# Designing a nanobody against PF0239

The target was PF0239, a UPF0147 family protein from Pyrococcus furiosus. Its binding site combined a helical surface, where hydrophobic side chains lay among glutamates, with a valine-rich N-terminal tail.

Target sequence: MIVEVVVMTNIEERINQIIQVLREQVVQDTAVPRNIRRAAEQAIEALQNKEKEPAVRAADAIAILEEISEDPNMPLHTRTIIWEVLGALEQIK

Starting nanobody: QVQLQESGGGLVQPGGSLRLSCAASGFTIRTSLMSWVRQAPGEGREWVSGIGGRFSTIDYADSVKGRFTIARDNVKNTLYLLMDSLKSDDTAVYYCAKGRIPRFIGDISRMGSWGQGTQVTVSS

Predicted starting complex, target first:
């Protein structure tokens, strides 16, 4: 039985999951336009800034990703990833 | 073709429990925003809970927090709602819904696909 009941272990682990997906699925995907890959890099940097509270890191990353979230040149699979990331970040308070 | 099939509704006494299921086909629930929405007689639709994306982002309406648990089985492509401590106010048709995008948890206006609903009745 593989039932996913989400148990939020800690916010830092969730942030690390988001960083991993952004790095592997956006930054490293050369089919993704440079401006979008650059925004993902900047979002990762914001999320890694341990001098700020997780909610502040999430808000900074959201602001960065929102600027490219409606870019018509974004591949469909990348757009889905960005939406998932934004949705997850919005739950970090 | 997206299809959503709810099951598990029924009649229970106050304080009782039910588990609702929603079998999904035509898409992968793991990367989708999935929600439970309910509609009581004579009322509008009320979002109950959602789970979304590969990060398993979850939220609940305040009215059900602590009593309901949303879950999904990504292998069976099935969404669940575990309902405990049921009250008469929980009586409604419960719908499974897929959001158009895997974001904006709780926003009924962005739901693009709906199941047929399953009736939950809480009565003494």
């Amino acid at each position: 039985m593989i039932v996913e009941v989400v148990v939020m272990t800690n916010i830092e682990e969730r942030i690390n999951q988001i960083i991993q997906v952004l790095r592997e699925q956006v930054v490293q995907d050369t089919a993704v336009p440079r401006n979008i890959r650059r925004a993902a890099e900047q979002a990762i940097e914001a999320l890694q800034n341990k001098e700020k509270e997780p909610a502040v890191r999430a808000a900074d990353a959201i602001a960065i990703l929102e600027e490219i979230s409606e870019d018509p040149n974004m591949p469909l699979h990348t757009r889905t990833i960005i939406w998932e990331v934004l949705g997850a970040l919005e739950q970090i308070k | 073709q997206v299809q959503l099939q709810e099951s598990g509704g029924g009649l229970v006494q106050p304080g009782g429990s039910l588990r609702l299921s929603c079998a999904a086909s035509g898409f992968t629930i793991r990367t989708s925003l999935m929600s439970w929405v309910r509609q009581a007689p004579g009322e509008g639709r009320e979002w109950v809970s959602g789970i979304g994306g590969r990060f398993s982002t979850i939220d609940y309406a305040d009215s059900v927090k602590g009593r309901f648990t949303i879950a999904r089985d990504n292998v069976k492509n099935t969404l669940y709602l575990l309902m405990d401590s049921l009250k008469s106010d929980d009586t409604a048709v419960y719908y499974c819904a897929k959001g158009r995008i895997p974001r904006f948890i709780g926003d009924i206006s962005r739901m693009g696909s709906w199941g047929q609903g399953t009736q939950v009745t809480v009565s003494s």

Nothing was measured at the bench; all structures and effects on binding were computed. Residues are numbered sequentially along each chain, without an antibody numbering scheme.

At the start, the binder's CDR2 loop lay against the helices near target Val21 and Glu84, CDR3 reached target Trp83, and CDR2 and the framework met the tail. Each design was made from the best one so far, called the working design, and compared with it.

## Design 1: S56E

Binder Ser56, in CDR2, hydrogen-bonded to target Glu4 and rested against Val6. With glutamate there, the nanobody was expected to be a much weaker binder. It could not be placed reliably, perhaps because a long acidic side chain fitted poorly beside the tail. The starting sequence remained the working design.

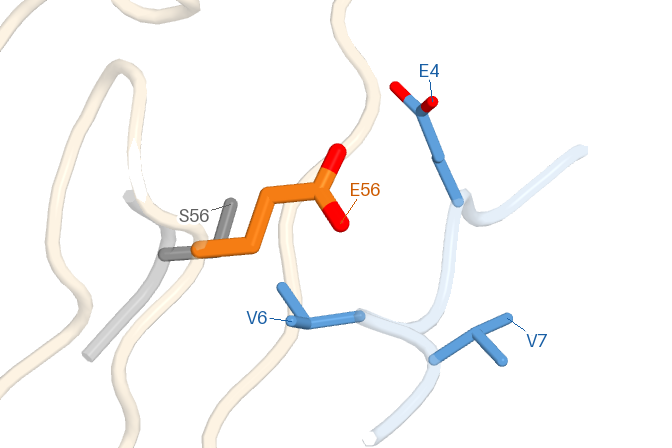
S56E is shown near target Glu4, Val6 and Val7, with the old side chain in gray, the new one in orange and target residues in blue. These views use one predicted model apiece and draw its polar contacts as dashes; the description keeps to bonds found in a majority of the models.

## Design 2: T31D + F55V + S56N

Binder Thr31, in CDR1, grazed target Glu84, while Ser56 met Glu4 and Val6. Phe55, in CDR2, covered target Gln17, Ile18, Val21, Glu84, Val85 and Ala88 and made a backbone hydrogen bond with Arg14. A much weaker binder was expected, and the mutations were dropped. No dependable complex emerged. Valine may have been too short for the helical patch, although its effect was not isolated.

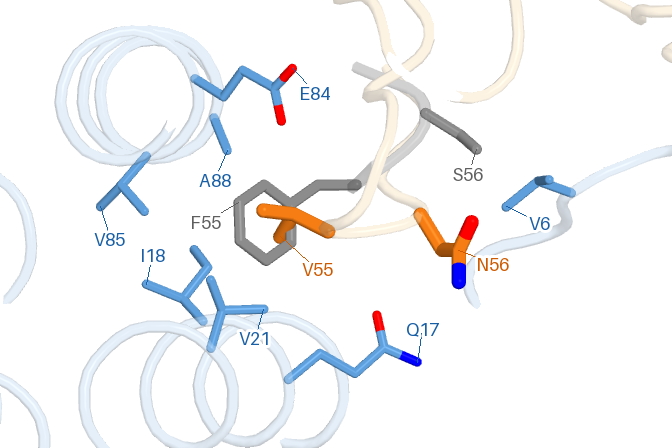
F55V and S56N appear with target Val6, Gln17, Ile18, Val21, Glu84, Val85 and Ala88.

## Design 3: T31Q + I58V + P102F

Binder Thr31 brushed target Glu84, Ile58 in CDR2 touched Val6, and Pro102 in CDR3 sat against Trp83 and Glu84. This combination was expected to be a weaker binder and was discarded. Gln31 found no steady partner, Val58 still touched target Val6, and Phe102 lay against Gln91. Giving up proline's contacts was a plausible cost, but any of the three mutations could have contributed.

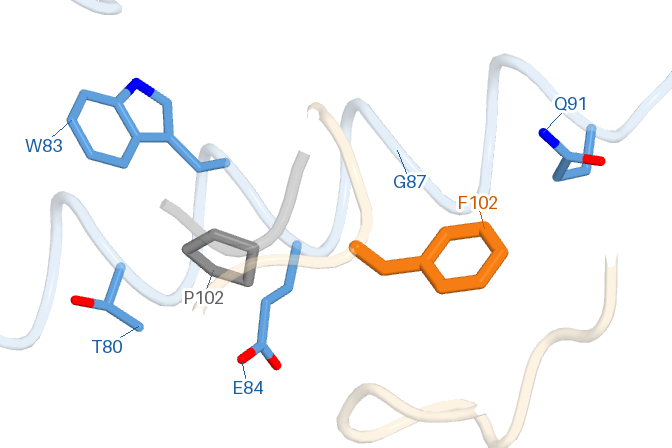
P102F is shown among target Thr80, Trp83, Glu84, Gly87 and Gln91.

## Design 4: R54N

Binder Arg54, in CDR2, packed against target Val21 and Glu84, holding the latter through a salt bridge and a backbone hydrogen bond. Asparagine was expected to make a much weaker binder, so arginine stayed. The binding geometry became uncertain, probably because a short, neutral amide could not replace the charge pair.

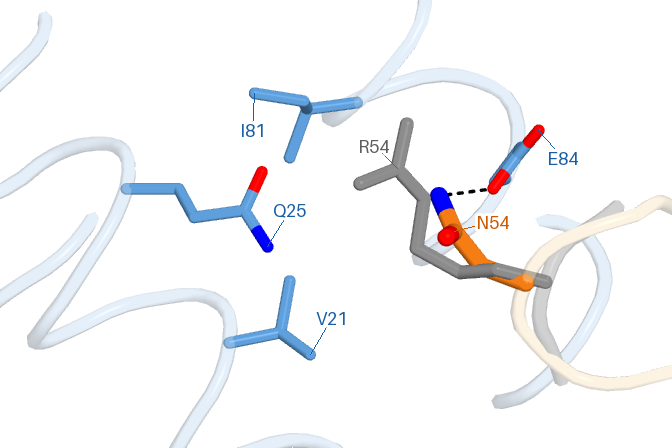
R54N appears with target Val21, Gln25, Ile81 and Glu84.

## Design 5: G53R + F55S + R103M

Binder Gly53 skimmed target Glu84, and Phe55 covered the Val21 patch. Arg103, in CDR3, formed salt bridges with target Glu66 and Glu90 while lying against Trp83 and Leu86. The result was expected to be a far weaker binder and was set aside. It had no reliable placement. Removing an aromatic ring and two salt bridges while crowding a glycine position offered several possible causes.

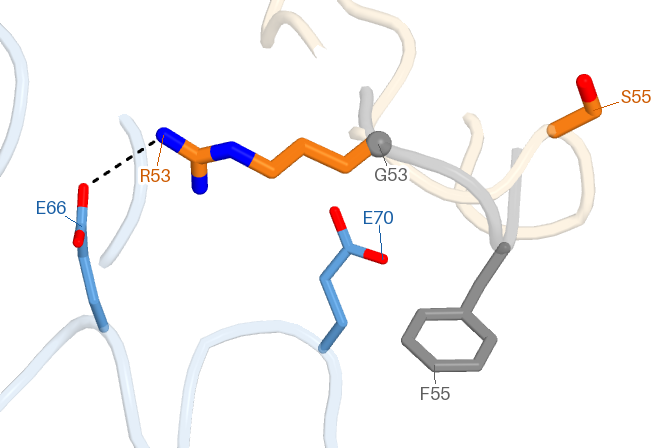
F55S and G53R are shown near target Glu66 and Glu70, with the old binder laid onto the new pose.

## Design 6: P102I

Binder Pro102 rested on target Trp83 and Glu84. The isoleucine variant was expected to be a much weaker binder, and proline was retained. Ile102 only grazed target Trp83, and neighboring Ile101 traded that ring for Glu84. Despite new CDR3 packing on target Glu66 and Glu90, the loop seemed to need proline's constrained backbone to sit well on the tryptophan.

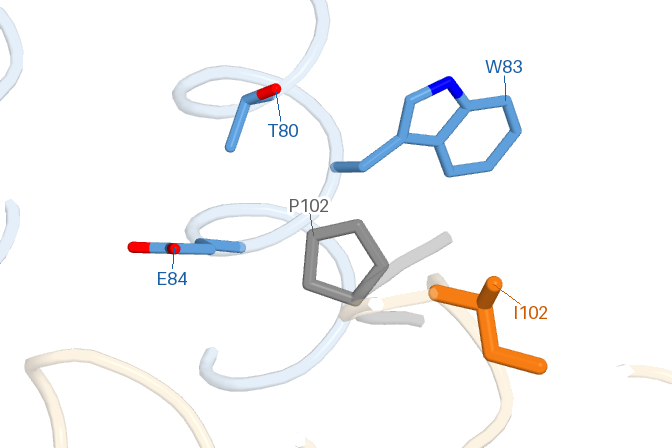
P102I appears beside target Thr80, Trp83 and Glu84.

## Design 7: I58N

Binder Ile58 made a hydrophobic contact with target Val6. With asparagine, a far weaker binder was expected, and the mutation was dropped. No trustworthy arrangement was found. A polar amide was presumably a poor partner for this nonpolar stretch of the tail.

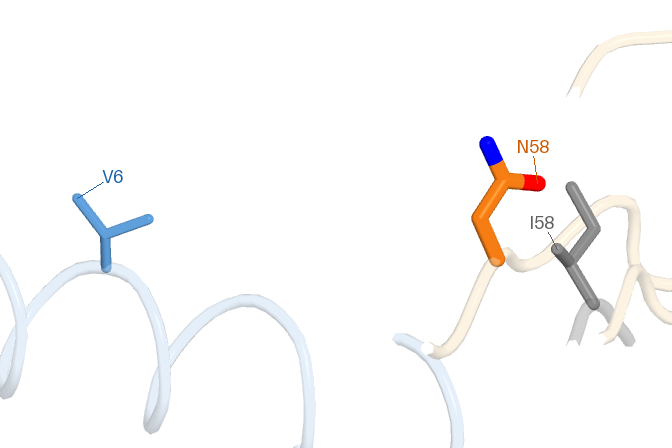
I58N is shown next to target Val6.

## Design 8: T57V

Binder Thr57, in CDR2, lay against target Ala88 and Gln91. Swapping its hydroxyl for a methyl was expected to give a weaker binder, so threonine stayed. Val57 kept both contacts and the framework gained target Ile2, but binder Pro102 lost its packing on Trp83. The hydroxyl may have suited this partly polar spot, though the contacts gave no clear explanation.

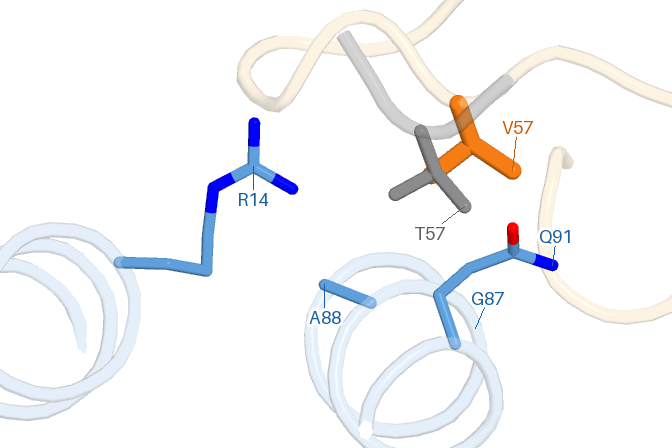
T57V appears with target Arg14, Gly87, Ala88 and Gln91.

## Design 9: T31S + G52I + F55L

Binder Thr31 grazed target Glu84, Gly52 in CDR2 had no steady contact, and Phe55 covered the Val21 patch. This design was expected to be a slightly stronger binder and became the working design.

Leu55 kept target Gln17, Val21, Val85 and the backbone bond with Arg14. Ser31 touched the target only lightly, and Ile52 had no steady partner. Binder Thr57 gained a hydrogen bond to target Arg14, while Arg54 lost packing on Glu84. Leucine apparently preserved enough hydrophobic contact, but the gain could not be assigned to one mutation.

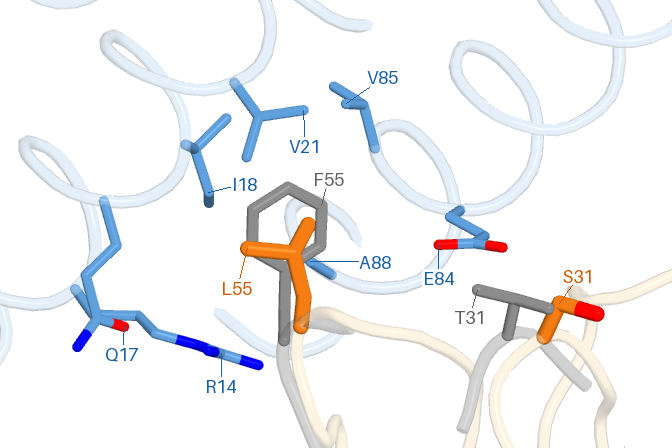
F55L and T31S are shown with target Arg14, Gln17, Ile18, Val21, Glu84, Val85 and Ala88.

## Design 10: S56N

Binder Ser56 still hydrogen-bonded to target Glu4. Predicted binding was about the same with asparagine, and the working design stood. Asn56 had no steady contact, and the binder lost two hydrogen bonds with target Arg14 and the packing of Ile58 on Val6. Binder Leu55 gained target Ala88. The lost contacts seemed either dispensable or compensated.

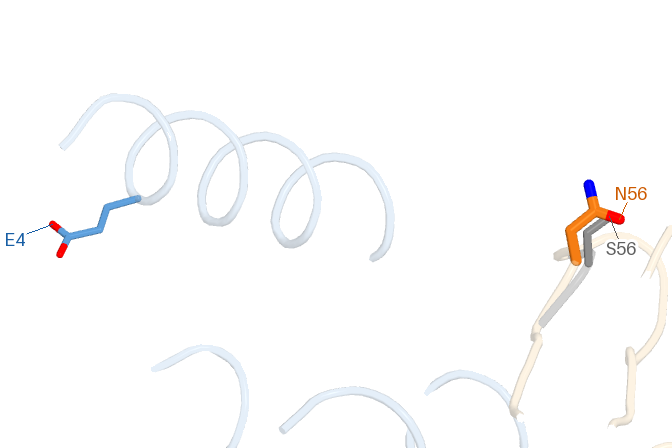
S56N appears beside target Glu4.

## Design 11: S31T

Binder Ser31 lightly touched target Thr80 and Glu84. Restoring threonine was expected to produce a stronger binder, and this became the working design. Thr31 merely grazed target Glu84, so contacts did not explain the gain. Only G52I + F55L now differed from the start, which placed the predicted advantage with that pair.

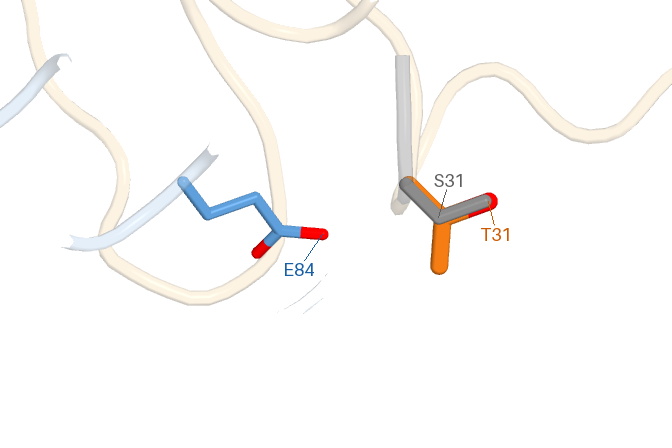
S31T is shown near target Glu84.

## Design 12: S56D

Here binder Ser56 bonded to target Glu4 and touched Val6. The aspartate variant was expected to bind about equally well and was not adopted. Asp56 brushed target Arg14. Binder Ile58 and Arg72 lost tail contacts, while Ile52 gained packing and Pro102 a backbone hydrogen bond with target Glu84. Gains on the helix may have offset losses on the tail.

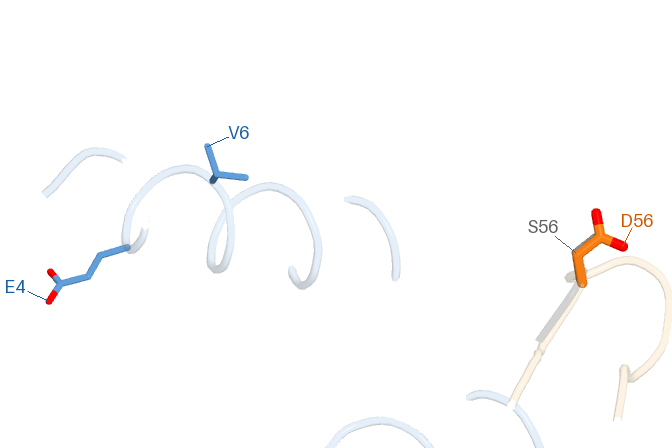
S56D appears with target Glu4 and Val6.

## Design 13: L55V + I58V + I105L

Binder Leu55 packed against target Gln17, Ile18, Val21 and Val85, Ile58 against Val6, and Ile105, in CDR3, against Gln91. These mutations were expected to yield a much weaker binder and were rejected. The complex could not be modelled with confidence. As in design 2, valine at position 55 may have lacked reach, but again it was not tested alone.

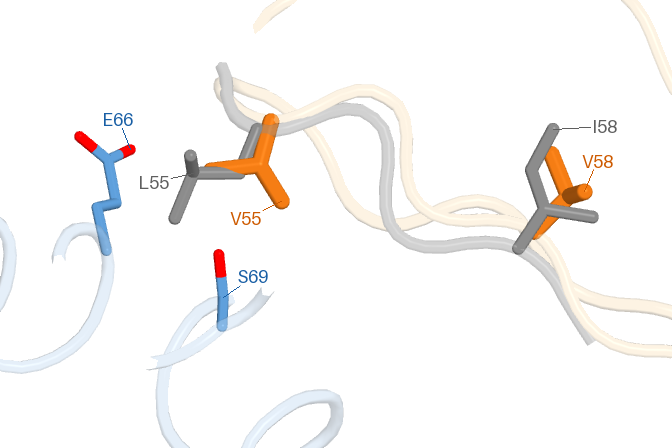
L55V and I58V are shown near target Glu66 and Ser69, with the old binder superposed on the new pose.

## Design 14: R103I

Binder Arg103 bridged target Glu66 and Glu90 and lay along Trp83 and Leu86. A far weaker binder was expected with isoleucine, so arginine remained. No convincing binding mode appeared. Isoleucine offered hydrophobic surface, but the two glutamates probably called for arginine's length and positive charge.

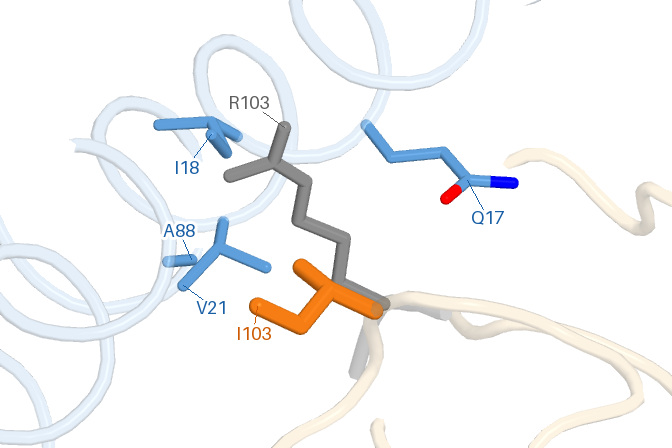
R103I appears with target Gln17, Ile18, Val21 and Ala88, with the old binder laid onto the new pose.

## Design 15: R54N + I58L + I105N

Binder Arg54 paired with target Glu84, Ile58 touched Val6, and Ile105 touched Gln91. The triple mutant was expected to be a much weaker binder and was discarded. Its position on the target was unresolved. R54N had been damaging alone and might have sufficed here, leaving the other two mutations hard to judge.

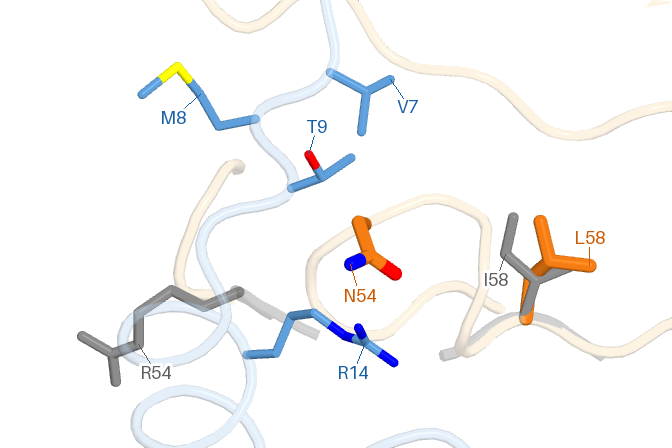
R54N and I58L are shown near target Val7, Met8, Thr9 and Arg14, with the old binder overlaid on the new pose.

## Design 16: G53N + S56N + I58V

Binder Gly53 skimmed target Glu84, Ser56 met Glu4 and Val6, and Ile58 also touched Val6. Together the mutations were expected to make a stronger binder, and all three entered the working design.

Asn53 had no steady contact and Asn56 only brushed target Val5, but Val58 lay across Val5, Val6 and Val7. Binder Ile52 gained packing on target Glu84 and Gly87, and Leu55 on Glu84, while CDR2 lost hydrogen bonds with Arg14 and Glu84. The loop may have settled into better packing, though no single mutation could be credited.

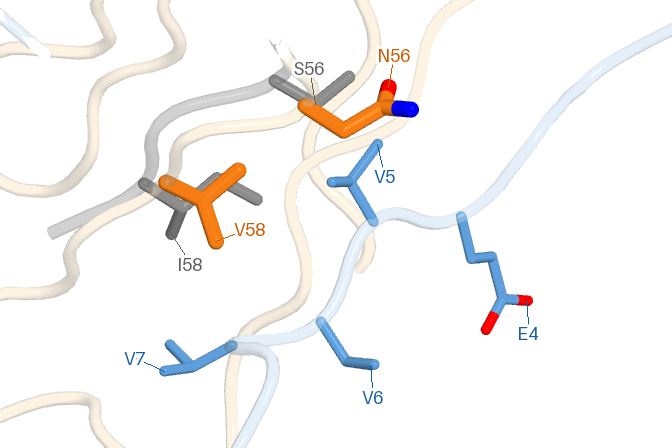
I58V and S56N appear alongside target Glu4, Val5, Val6 and Val7.

## Design 17: V58I

Binder Val58 spanned target Val5, Val6 and Val7. Returning to isoleucine left expected binding essentially unchanged, and valine was kept. Ile58 touched target Val6, Val7 and Met8, and framework Ile70 gained a backbone hydrogen bond with Val6. The tail seemed to accommodate either branched side chain, suggesting that I58V alone did not explain the preceding gain.

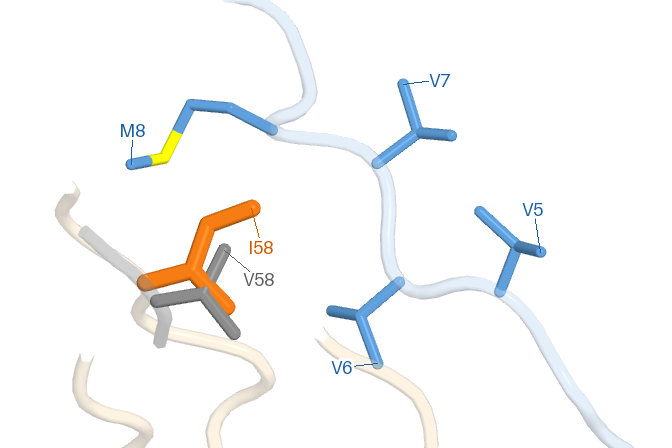
V58I is shown with target Val5, Val6, Val7 and Met8.

## Design 18: T31Y + I101Y + I105N

Binder Thr31 grazed target Thr80 and Glu84; in CDR3, Ile101 rested on Trp83 and Ile105 on Gln91. The variant was expected to be a much weaker binder and was not carried forward. Tyr101 reached target Leu76, Arg79 and Trp83, while Tyr31 only brushed Glu84 and Asn105 Glu90. Binder Pro102 lost its Trp83 packing and Glu84 backbone bond, and Arg103 lost target Leu86. The mutations together may have unseated CDR3.

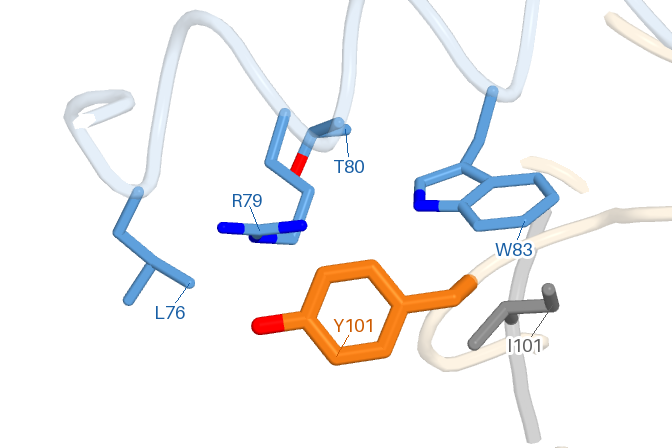
I101Y appears among target Leu76, Arg79, Thr80 and Trp83.

## Design 19: T31S + N56D + V58I

Binder Thr31 lightly touched target Thr80 and Glu84, Asn56 brushed Val5, and Val58 covered Val5 through Val7. Neither a stronger nor a weaker binder was expected, and the working design stood. Ser31 kept the light contacts, Asp56 packed on target Val6, and Ile58 met Val6 and Val7. These modest substitutions probably preserved a similar fit.

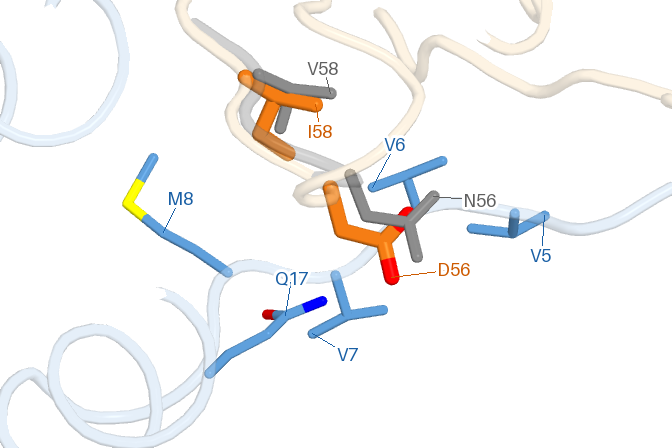
V58I and N56D are shown with target Val5, Val6, Val7, Met8 and Gln17.

## The final design: G52I + G53N + F55L + S56N + I58V

Design 16 was the best overall. It was expected to be a much stronger binder than the starting nanobody, and its interface was predicted with confidence.

Final sequence: QVQLQESGGGLVQPGGSLRLSCAASGFTIRTSLMSWVRQAPGEGREWVSGIINRLNTVDYADSVKGRFTIARDNVKNTLYLLMDSLKSDDTAVYYCAKGRIPRFIGDISRMGSWGQGTQVTVSS

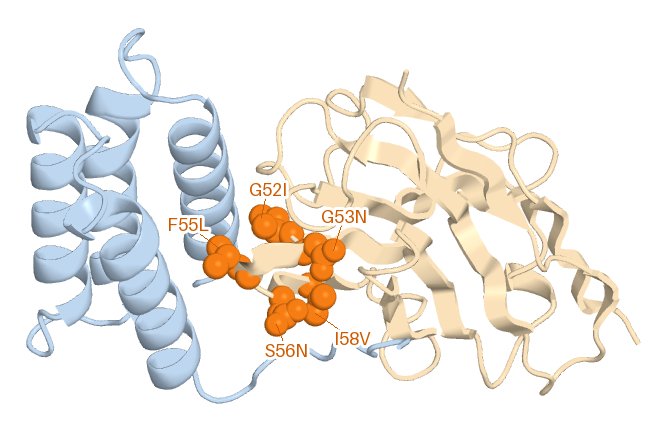
The whole final complex is shown with the target in pale blue, the binder in pale orange and the side chains that differ from the start as orange spheres.

## What this target wanted from a binder

The predictions favored long, positive side chains facing the helical glutamates: binder Arg54 for target Glu84, and Arg103 for Glu66 and Glu90. They also favored binder Pro102, which lay with Ile101 against target Trp83, and threonine over valine at position 57, beside target Ala88 and Gln91.

Hydrophobic contacts surrounded these anchors. Binder Leu55, favored together with Ile52, covered target Val21 and Val85, while Ile105 met Gln91. Valine or isoleucine at binder position 58 suited the tail, which framework Ile70 and Arg72 also held through backbone hydrogen bonds to target Val5 and Val3. Binder position 56 accepted serine, asparagine or aspartate, and threonine was preferred to serine at 31 when compared alone.

The predictions argued against removing either anchoring arginine, replacing Pro102, or placing asparagine at 58 or glutamate at 56. Small residues at 55, tyrosine at 101 and substitutions at 105 also accompanied weaker predicted binding, though only in combination with other mutations.